# Mutations at an antibody's interface with a DUF2577 protein

The target was a DUF2577 domain-containing protein from Bacillales.

Target sequence: MNIFRETLTANLEEIVKINSYNTTILNVGPADIFVNFDETATVESLLIPPNMGRTFNFSDRLIKNVHVISDKETLVQIDGMR

Starting antibody Fv, numbered sequentially along each chain: VH: EVQLVESGGGLVQPKGSLKLSCAASGFTFQYHKMNWVRQAPGKGLEWVARIETKSRDYVTYYADSVKDRFTISRDDSQSMLYLQMNNLKTEDTAMYYCVRAYFEYWGQGTSVTVSS VL: DIQMTQSPASLSASVGETVTITCRASGNVNKYVAWFQQKQGKSPQLLVYNANFLGDGVPSRFSGSGSGTQYSLKINSLQPEDFGSYYCQHYYSYPFTFGGGTKLEIK

Folding the sequences together gives this model.
Amino acid sequence: MNIFRETLTANLEEIVKINSYNTTILNVGPADIFVNFDETATVESLLIPPNMGRTFNFSDRLIKNVHVISDKETLVQIDGMR
Amino acid sequence: EVQLVESGGGLVQPKGSLKLSCAASGFTFQYHKMNWVRQAPGKGLEWVARIETKSRDYVTYYADSVKDRFTISRDDSQSMLYLQMNNLKTEDTAMYYCVRAYFEYWGQGTSVTVSS
Amino acid sequence: DIQMTQSPASLSASVGETVTITCRASGNVNKYVAWFQQKQGKSPQLLVYNANFLGDGVPSRFSGSGSGTQYSLKINSLQPEDFGSYYCQHYYSYPFTFGGGTKLEIK
Repeated sequence: MNIFRETLTANLEEIVKINSYNTTILNVGPADIFVNFDETATVESLLIPPNMGRTFNFSDRLIKNVHVISDKETLVQIDGMR
Repeated sequence: EVQLVESGGGLVQPKGSLKLSCAASGFTFQYHKMNWVRQAPGKGLEWVARIETKSRDYVTYYADSVKDRFTISRDDSQSMLYLQMNNLKTEDTAMYYCVRAYFEYWGQGTSVTVSS
Repeated sequence: DIQMTQSPASLSASVGETVTITCRASGNVNKYVAWFQQKQGKSPQLLVYNANFLGDGVPSRFSGSGSGTQYSLKINSLQPEDFGSYYCQHYYSYPFTFGGGTKLEIK
């Protein structure tokens, strides 16, 4: 299992290839992150606050990429990558 | 807080080799992409090379001017960035800067002079 | 490869004036553009990134704008400490490239 772990640069979107039906996204912190799937992430996208993780299960849709952005430096971890 | 300190510059003859180092502190080095940028005396800036994090398999990228002669590498356990420079040419004479991710933090540079 | 054509190459202005430096990309860089200031004898410092975001600690008299292939750095109310060289850069695609620079001289 590959784990993606990088510190986001403020206001620069990271696009992480997962090619999976499942992914866990952990916001290590210290800033909020905003995530989307196969679409651009903006501050209107799904929010994951610091020190929180979310697991996503897509029963009939293969997700190719997680898109993630933050307005400040923050460490994220994404797993479920093929 | 963030500090990038380059070393290993000096005077070297054409076709020689030199290895530059950059010691990083004040941030968790292993989670940041890294770059080298250079500046010839009295000239502008030229991006040289980039190395990704472990999460992106340490993939490297190079400017055409240095491909096959320079090798960027990193040691995450020691928080070190490196540039191995082989087959040096006079046009490689420059100040070499260690630069974080999307160029938000720069070191003070180390000078390389390639001259007979 | 995308080239950044920066203009002017040099510029003289008085304290208190407003100046604008421009960069034209040879292809769309989608606002992945940064601006740097380099004072003589020092390393470059980030001023603006993503075309219009100020770097940390950068005075508000600096601003960036642009989209597509056309980008600008504006300096309002020039101060004596603003003299030096300015560079644009794109980071949209490899290789990342810098503009040729603008030397700003304060009268």

All structures here were predicted, and the binding outcomes were computed from them rather than measured.

## The heavy-chain loops and the target's glutamates

In the heavy-chain Lys33Asn/Arg56Lys variant, the predicted interaction with the target was greatly weakened. Both original residues had formed salt bridges with target Glu6 and Glu14, and Arg56 had also packed against target Phe4 and hydrogen-bonded to the backbone of target Ile15. No reliable pose emerged, but asparagine's missing charge and lysine's smaller hydrogen-bonding group probably suited this acidic patch poorly. The starting design remained the template, the best design so far, on which each trial was built.

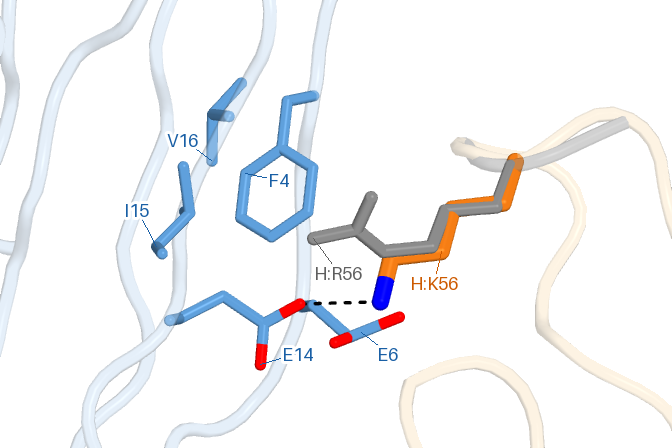
Heavy-chain Arg56Lys, with the old side chain gray, the new one orange, and target Phe4, Glu6, Glu14 and Ile15 blue. Throughout, dashed lines are the polar contacts of just the one model drawn; the text counts only contacts that most of the models share.

The heavy-chain Thr53Arg/Ser55Gln variant's modelled engagement faded sharply. In CDR-H2, Thr53 had hydrogen-bonded to target Glu6, while Ser55 had touched target Phe4 and bonded to the backbone of target Arg5. Longer side chains may not have fitted so close to the strand, though the variant could not be placed confidently.

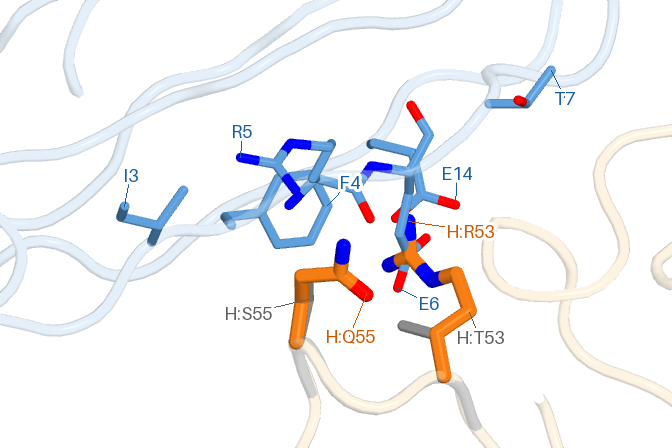
Heavy-chain Thr53Arg/Ser55Gln, overlaid on the template's pose near target Phe4, Arg5 and Glu6.

Heavy-chain Arg100Asn/light-chain Asn50His, when placed in the template, shifted predicted binding very unfavorably. Arg100 in CDR-H3 had paired with target Glu73, and Asn50 in CDR-L2 had bonded to the backbone of target Asn11 and touched target Leu12. With the new pose uncertain, either mutation could have been responsible.

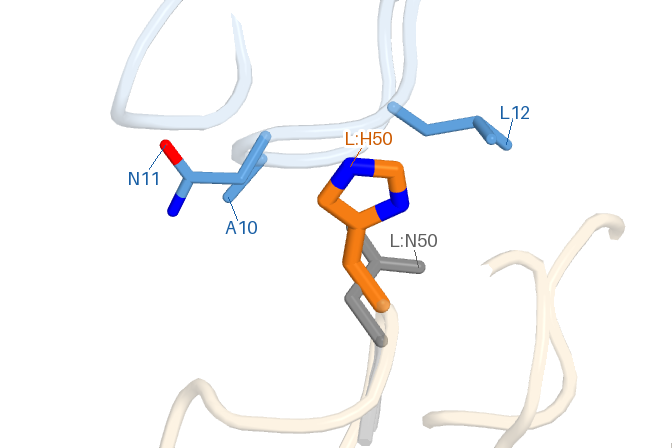
Light-chain Asn50His beside target Ala10, Asn11 and Leu12.

In the heavy-chain Thr53Tyr/Arg100Tyr variant, the computed interaction was much weaker. There was no dependable structure to inspect, but a neutral ring could not have replaced Arg100's salt bridge to target Glu73, and Tyr53 added bulk near target Glu6.

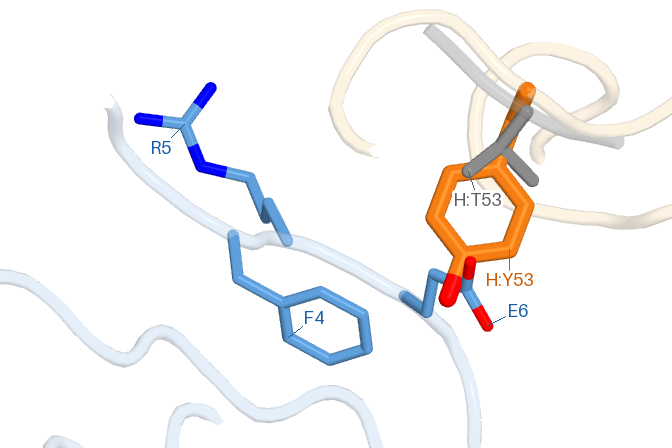
Heavy-chain Thr53Tyr, overlaid on the template's pose near target Phe4, Arg5 and Glu6.

The heavy-chain Tyr31Phe/light-chain Asn50Phe variant's predicted engagement faded. Phe31 in CDR-H1 kept tyrosine's packing against target Arg5, Glu6 and Leu75, along with its backbone hydrogen bond to target Thr7. Phe50 still touched target Leu12 but could not bond to the backbone of target Asn11, making it the likelier cause.

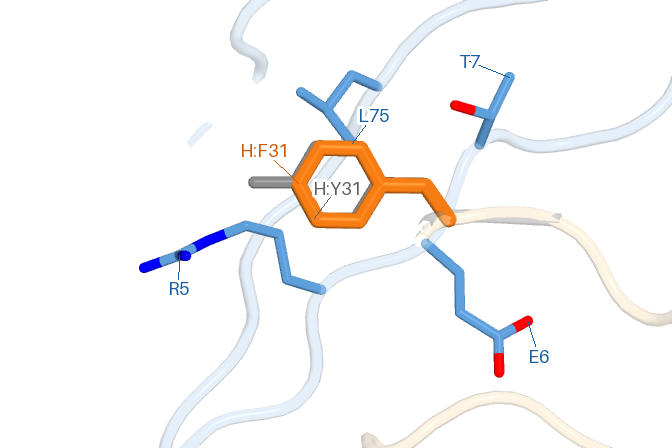
Heavy-chain Tyr31Phe with target Arg5, Glu6, Thr7 and Leu75.

Placing heavy-chain Ser55Leu/Arg100Tyr in the template lowered modelled binding steeply and left the pose unresolved. Leucine lacked serine's hydroxyl beside the backbone of target Arg5, and tyrosine again removed the charge facing target Glu73. Both losses may have contributed.

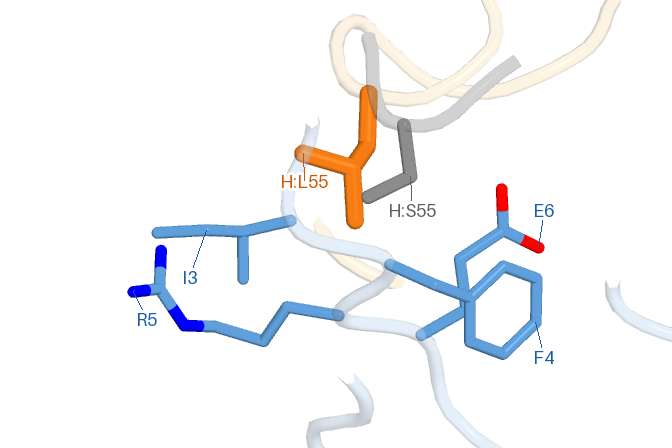
Heavy-chain Ser55Leu near target Ile3, Phe4, Arg5 and Glu6.

In the heavy-chain His32Glu/light-chain Phe96Trp variant, the predicted interaction was roughly preserved. Glu32 still lay against target Thr7 but brought negative charge near target Glu73, while heavy-chain Glu104 ceased to sit close to that glutamate. Neither residue at light-chain position 96 made a lasting contact. Heavy-chain Tyr31 gained a hydrogen bond to target Arg5, and heavy-chain Arg56 gained packing against target Glu6. Gains and costs may have cancelled, and the template was unchanged.

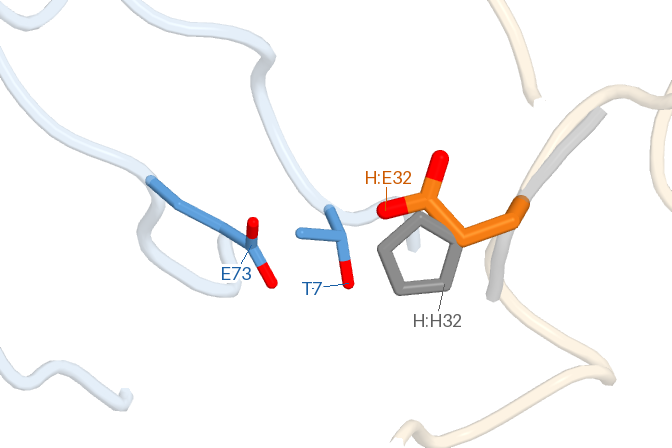
Heavy-chain His32Glu with target Thr7 and Glu73.

The heavy-chain Ser55Glu/light-chain Tyr91Arg variant's computed engagement fell far below the template's. No trustworthy pose was found. Glutamate plausibly disturbed serine's close fit near acidic target Glu6, while arginine put a charge where a CDR-L3 ring had rested against hydrophobic target Leu12.

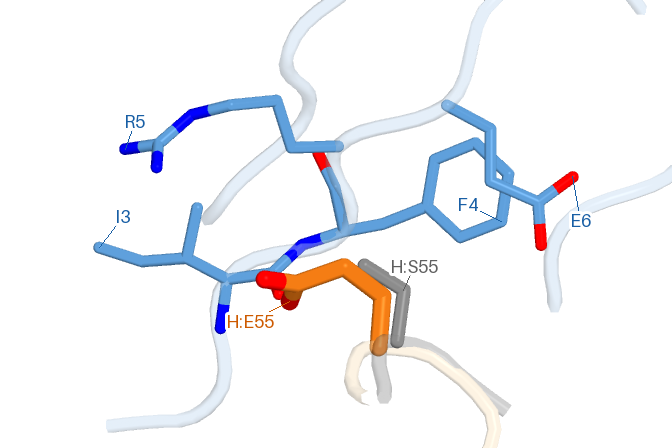
Heavy-chain Ser55Glu, overlaid on the template's pose near target Phe4, Arg5 and Glu6.

## CDR-H3 and its neighboring loops

Heavy-chain Ala101Asp/light-chain Asn30Gly shifted predicted binding favorably. Asp101, like the alanine before it, only grazed target Thr9, and position 30 in CDR-L1 had no persistent contact either way. The contacts did not explain the gain. Both mutations entered the template.

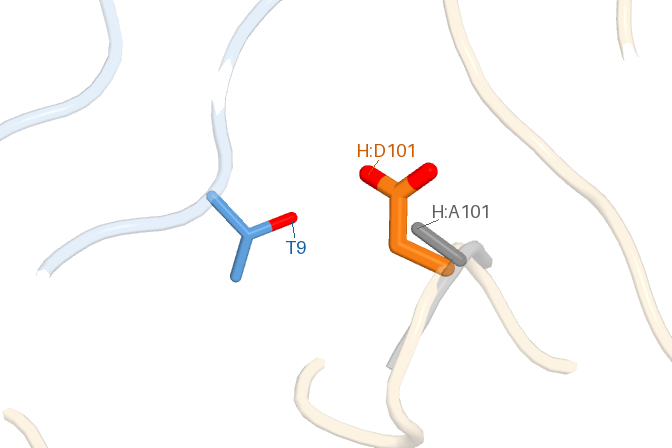
Heavy-chain Ala101Asp beside target Thr9.

In the heavy-chain Tyr31Glu/Arg56Met variant, the modelled interaction was severely weakened, with no reliable pose. An acid replaced the ring lying across target Arg5, Glu6 and Leu75, and methionine offered no charge to target Glu6 and Glu14. Together they probably spoiled the electrostatic match.

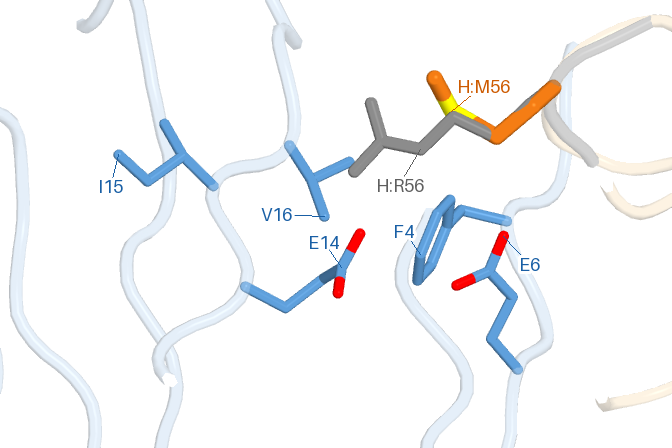
Heavy-chain Arg56Met, overlaid on the template's pose near target Phe4, Glu6, Glu14 and Ile15.

The heavy-chain Arg100Tyr/Asp101Tyr variant's predicted engagement dropped sharply. Its placement was uncertain, but target Glu73 had lost its salt-bridge partner, and adjacent rings may have crowded CDR-H3 near target Thr9.

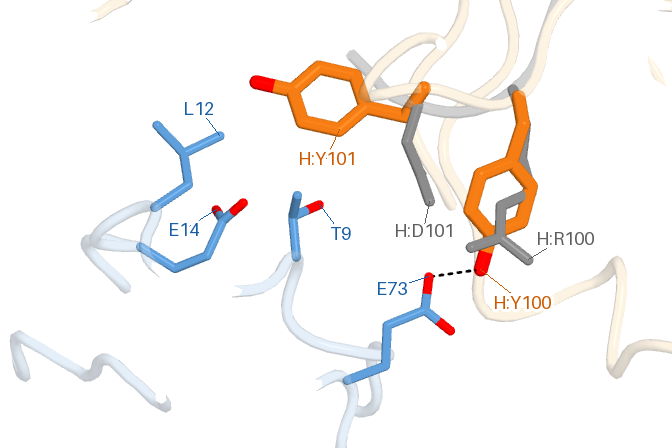
Heavy-chain Arg100Tyr/Asp101Tyr with target Thr9, Leu12, Glu14 and Glu73.

Heavy-chain Arg100Trp/Glu104Ser, introduced into the template, made computed binding far less favorable. Trp100 merely brushed target Glu73. Ser104 removed a negative charge near that glutamate, but heavy-chain Asp101 now sat close to it, and light-chain Asn50 lost its packing against target Leu12. Any relief from repulsion apparently fell short of replacing the salt bridge.

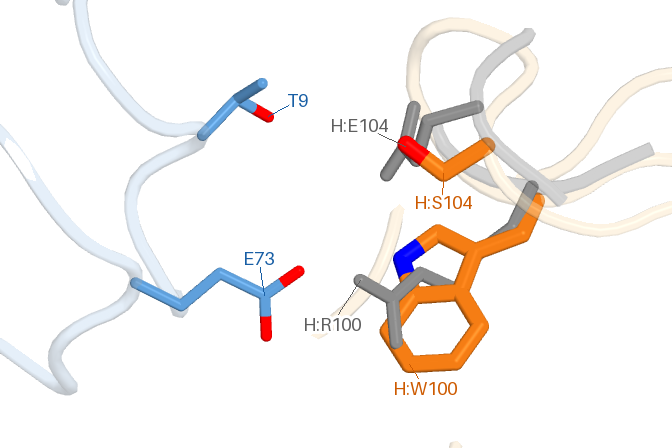
Heavy-chain Arg100Trp/Glu104Ser with target Thr9 and Glu73.

## CDR-H2 and the light-chain side

In the heavy-chain Thr53Tyr/light-chain Tyr49Gln variant, the predicted interaction was greatly weakened. Tyr53 retained packing and hydrogen bonding with target Glu6, but that glutamate lost its salt bridge to heavy-chain Lys33 and its proximity to heavy-chain Glu52, suggesting that the ring displaced it. Framework Tyr49 had packed against target Ala10 and Asn11 and hydrogen-bonded to the latter, whereas Gln49 only skimmed the loop. Either change could have hurt.

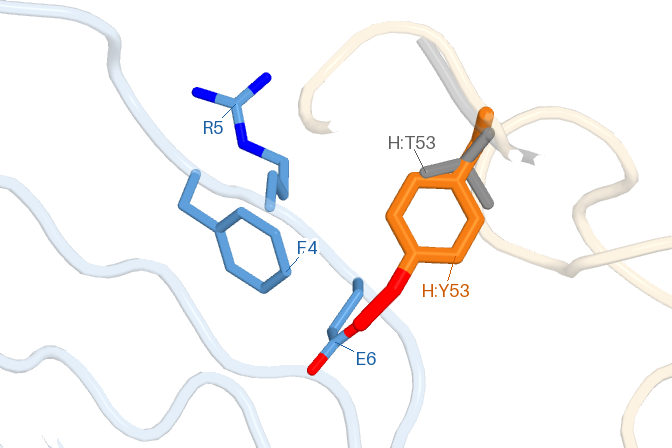
Heavy-chain Thr53Tyr beside target Phe4, Arg5 and Glu6.

The heavy-chain Glu52Leu/light-chain Asn52Asp variant's modelled engagement intensified. Heavy-chain Glu52 had held a negative charge near target Glu6, and leucine removed it without forming a stable contact. Light-chain position 52 had no lasting contact before or after, and light-chain Tyr49 lost its packing against target Asn11. Reduced repulsion was a plausible explanation, although neither mutation was tested alone. Both were carried forward.

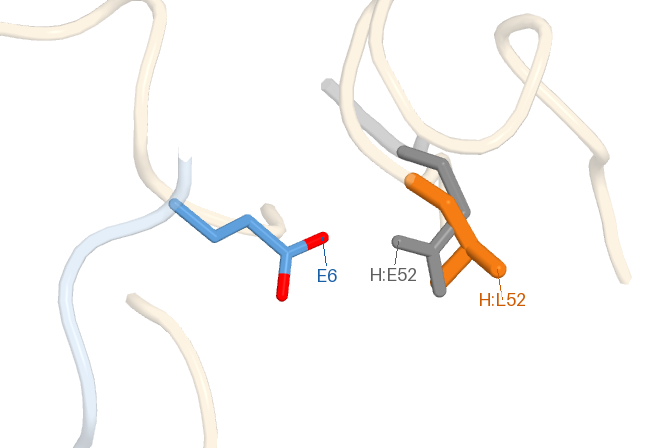
Heavy-chain Glu52Leu near target Glu6.

Light-chain Val29Ile/Val33Leu left predicted binding about where it was. Neither CDR-L1 position consistently touched the target before or after these conservative swaps, and they were not kept.

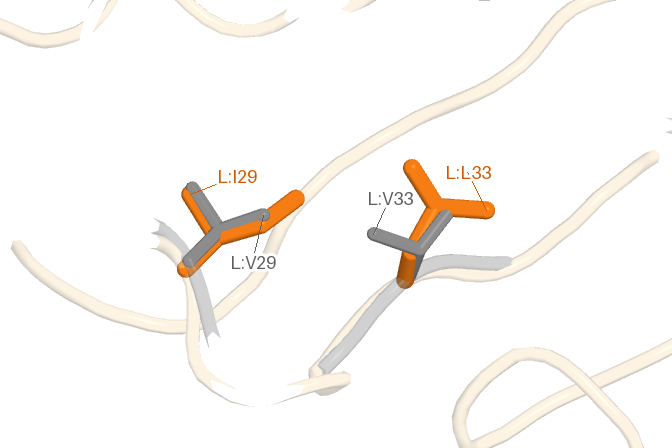
Light-chain Val29Ile/Val33Leu, with no target residue near enough to draw.

In the heavy-chain Arg56Val/light-chain Tyr91Phe variant, the computed interaction was much weaker. Phe91 still packed against target Leu12, as did Val56 against target Phe4. However, the salt bridges to target Glu6 and Glu14 and the bond to the backbone of target Ile15 were gone, suggesting that packing alone could not stand in for arginine.

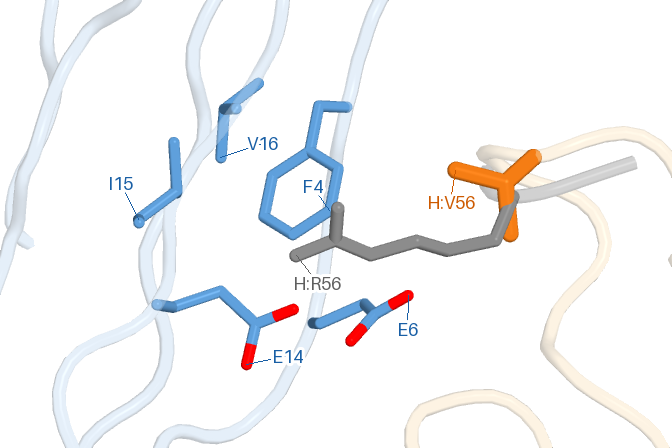
Heavy-chain Arg56Val with target Phe4, Glu6, Glu14 and Ile15.

## Around the target's Thr9–Leu12 loop

The heavy-chain Glu104Gln/light-chain Phe96Trp variant's predicted engagement grew stronger. Glu104 had grazed target Thr9, and Gln104 lightly touched target Leu12 too, while position 96 still lacked a steady contact. Heavy-chain Tyr102 gained a hydrogen bond to target Glu14 and heavy-chain Arg56 packed against target Glu6, although light-chain Asn50 stopped packing against target Leu12. Removing an acid or repacking the loops may have helped indirectly. Both mutations joined the template.

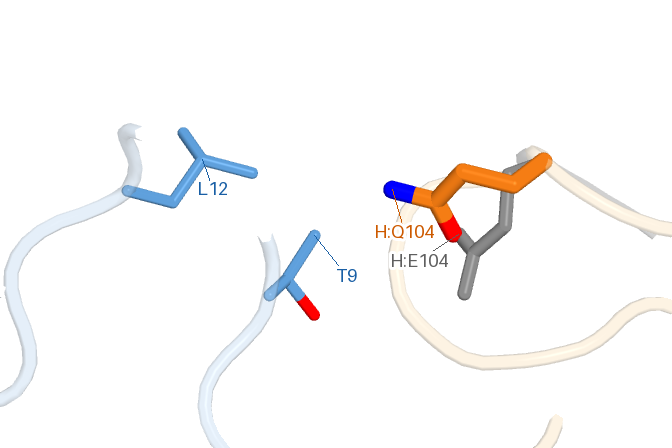
Heavy-chain Glu104Gln with target Thr9 and Leu12.

Heavy-chain Tyr31Arg/light-chain Tyr49Glu, when placed in this template, shifted modelled binding very unfavorably. Arg31 kept tyrosine's contacts and even bonded to the backbone of target Arg5, but set a positive charge beside that arginine. Glu49 lost the hydrogen bond to target Asn11. Elsewhere, heavy-chain Arg56 lost its bond to target Ile15, and light-chain Tyr32 its packing against target Leu12. These costs seemingly outweighed the separation of heavy-chain Asp101 from target Glu73.

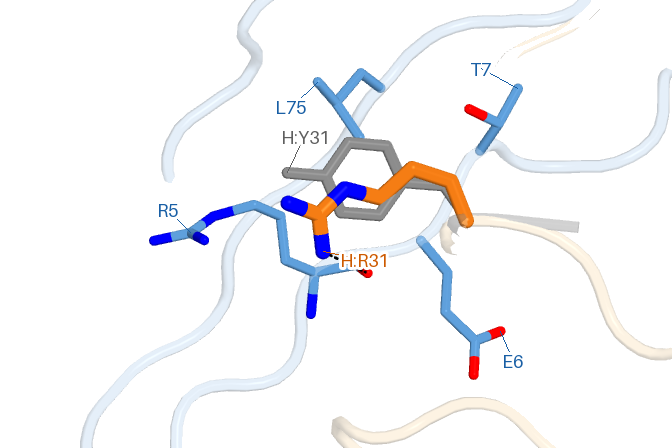
Heavy-chain Tyr31Arg with target Arg5, Glu6, Thr7 and Leu75.

## The whole interface

The best design combined heavy-chain Glu52Leu/Ala101Asp/Glu104Gln with light-chain Asn30Gly/Asn52Asp/Phe96Trp. Its interface was confidently modelled, and its predicted binding was far better than the starting antibody's.

Final sequence: VH: EVQLVESGGGLVQPKGSLKLSCAASGFTFQYHKMNWVRQAPGKGLEWVARILTKSRDYVTYYADSVKDRFTISRDDSQSMLYLQMNNLKTEDTAMYYCVRDYFQYWGQGTSVTVSS VL: DIQMTQSPASLSASVGETVTITCRASGNVGKYVAWFQQKQGKSPQLLVYNADFLGDGVPSRFSGSGSGTQYSLKINSLQPEDFGSYYCQHYYSYPWTFGGGTKLEIK

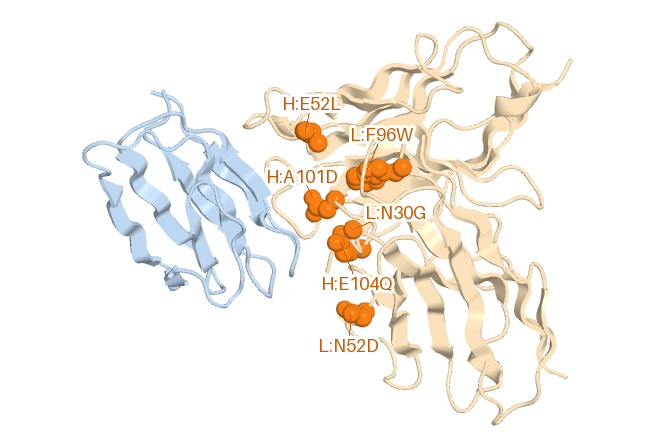
The final complex, with the target pale blue, the antibody pale orange and side chains that differ from the start as orange spheres.

The predictions favored positive side chains opposite the target's glutamates: heavy-chain Lys33 and Arg56 for Glu6 and Glu14, and heavy-chain Arg100 for Glu73. Along the target's Phe4–Thr7 strand, they favored an aromatic ring at heavy-chain position 31 and small hydroxyl side chains at heavy-chain positions 53 and 55. Around target Asn11 and Leu12, the best design kept hydrogen bonds from light-chain Tyr49 and Asn50, with aromatic packing from heavy-chain Tyr102 and light-chain Tyr32, Phe53 and Tyr91.

Variants that removed salt bridges, enlarged the small CDR-H2 residues or replaced contacting rings with charges were disfavored. Predicted gains came at the periphery, including neutral replacements for heavy-chain Glu52 and Glu104, although acids were accepted elsewhere and paired mutations left individual contributions uncertain. Overall, the predictions favored keeping the direct contacts and adjusting the residues around them.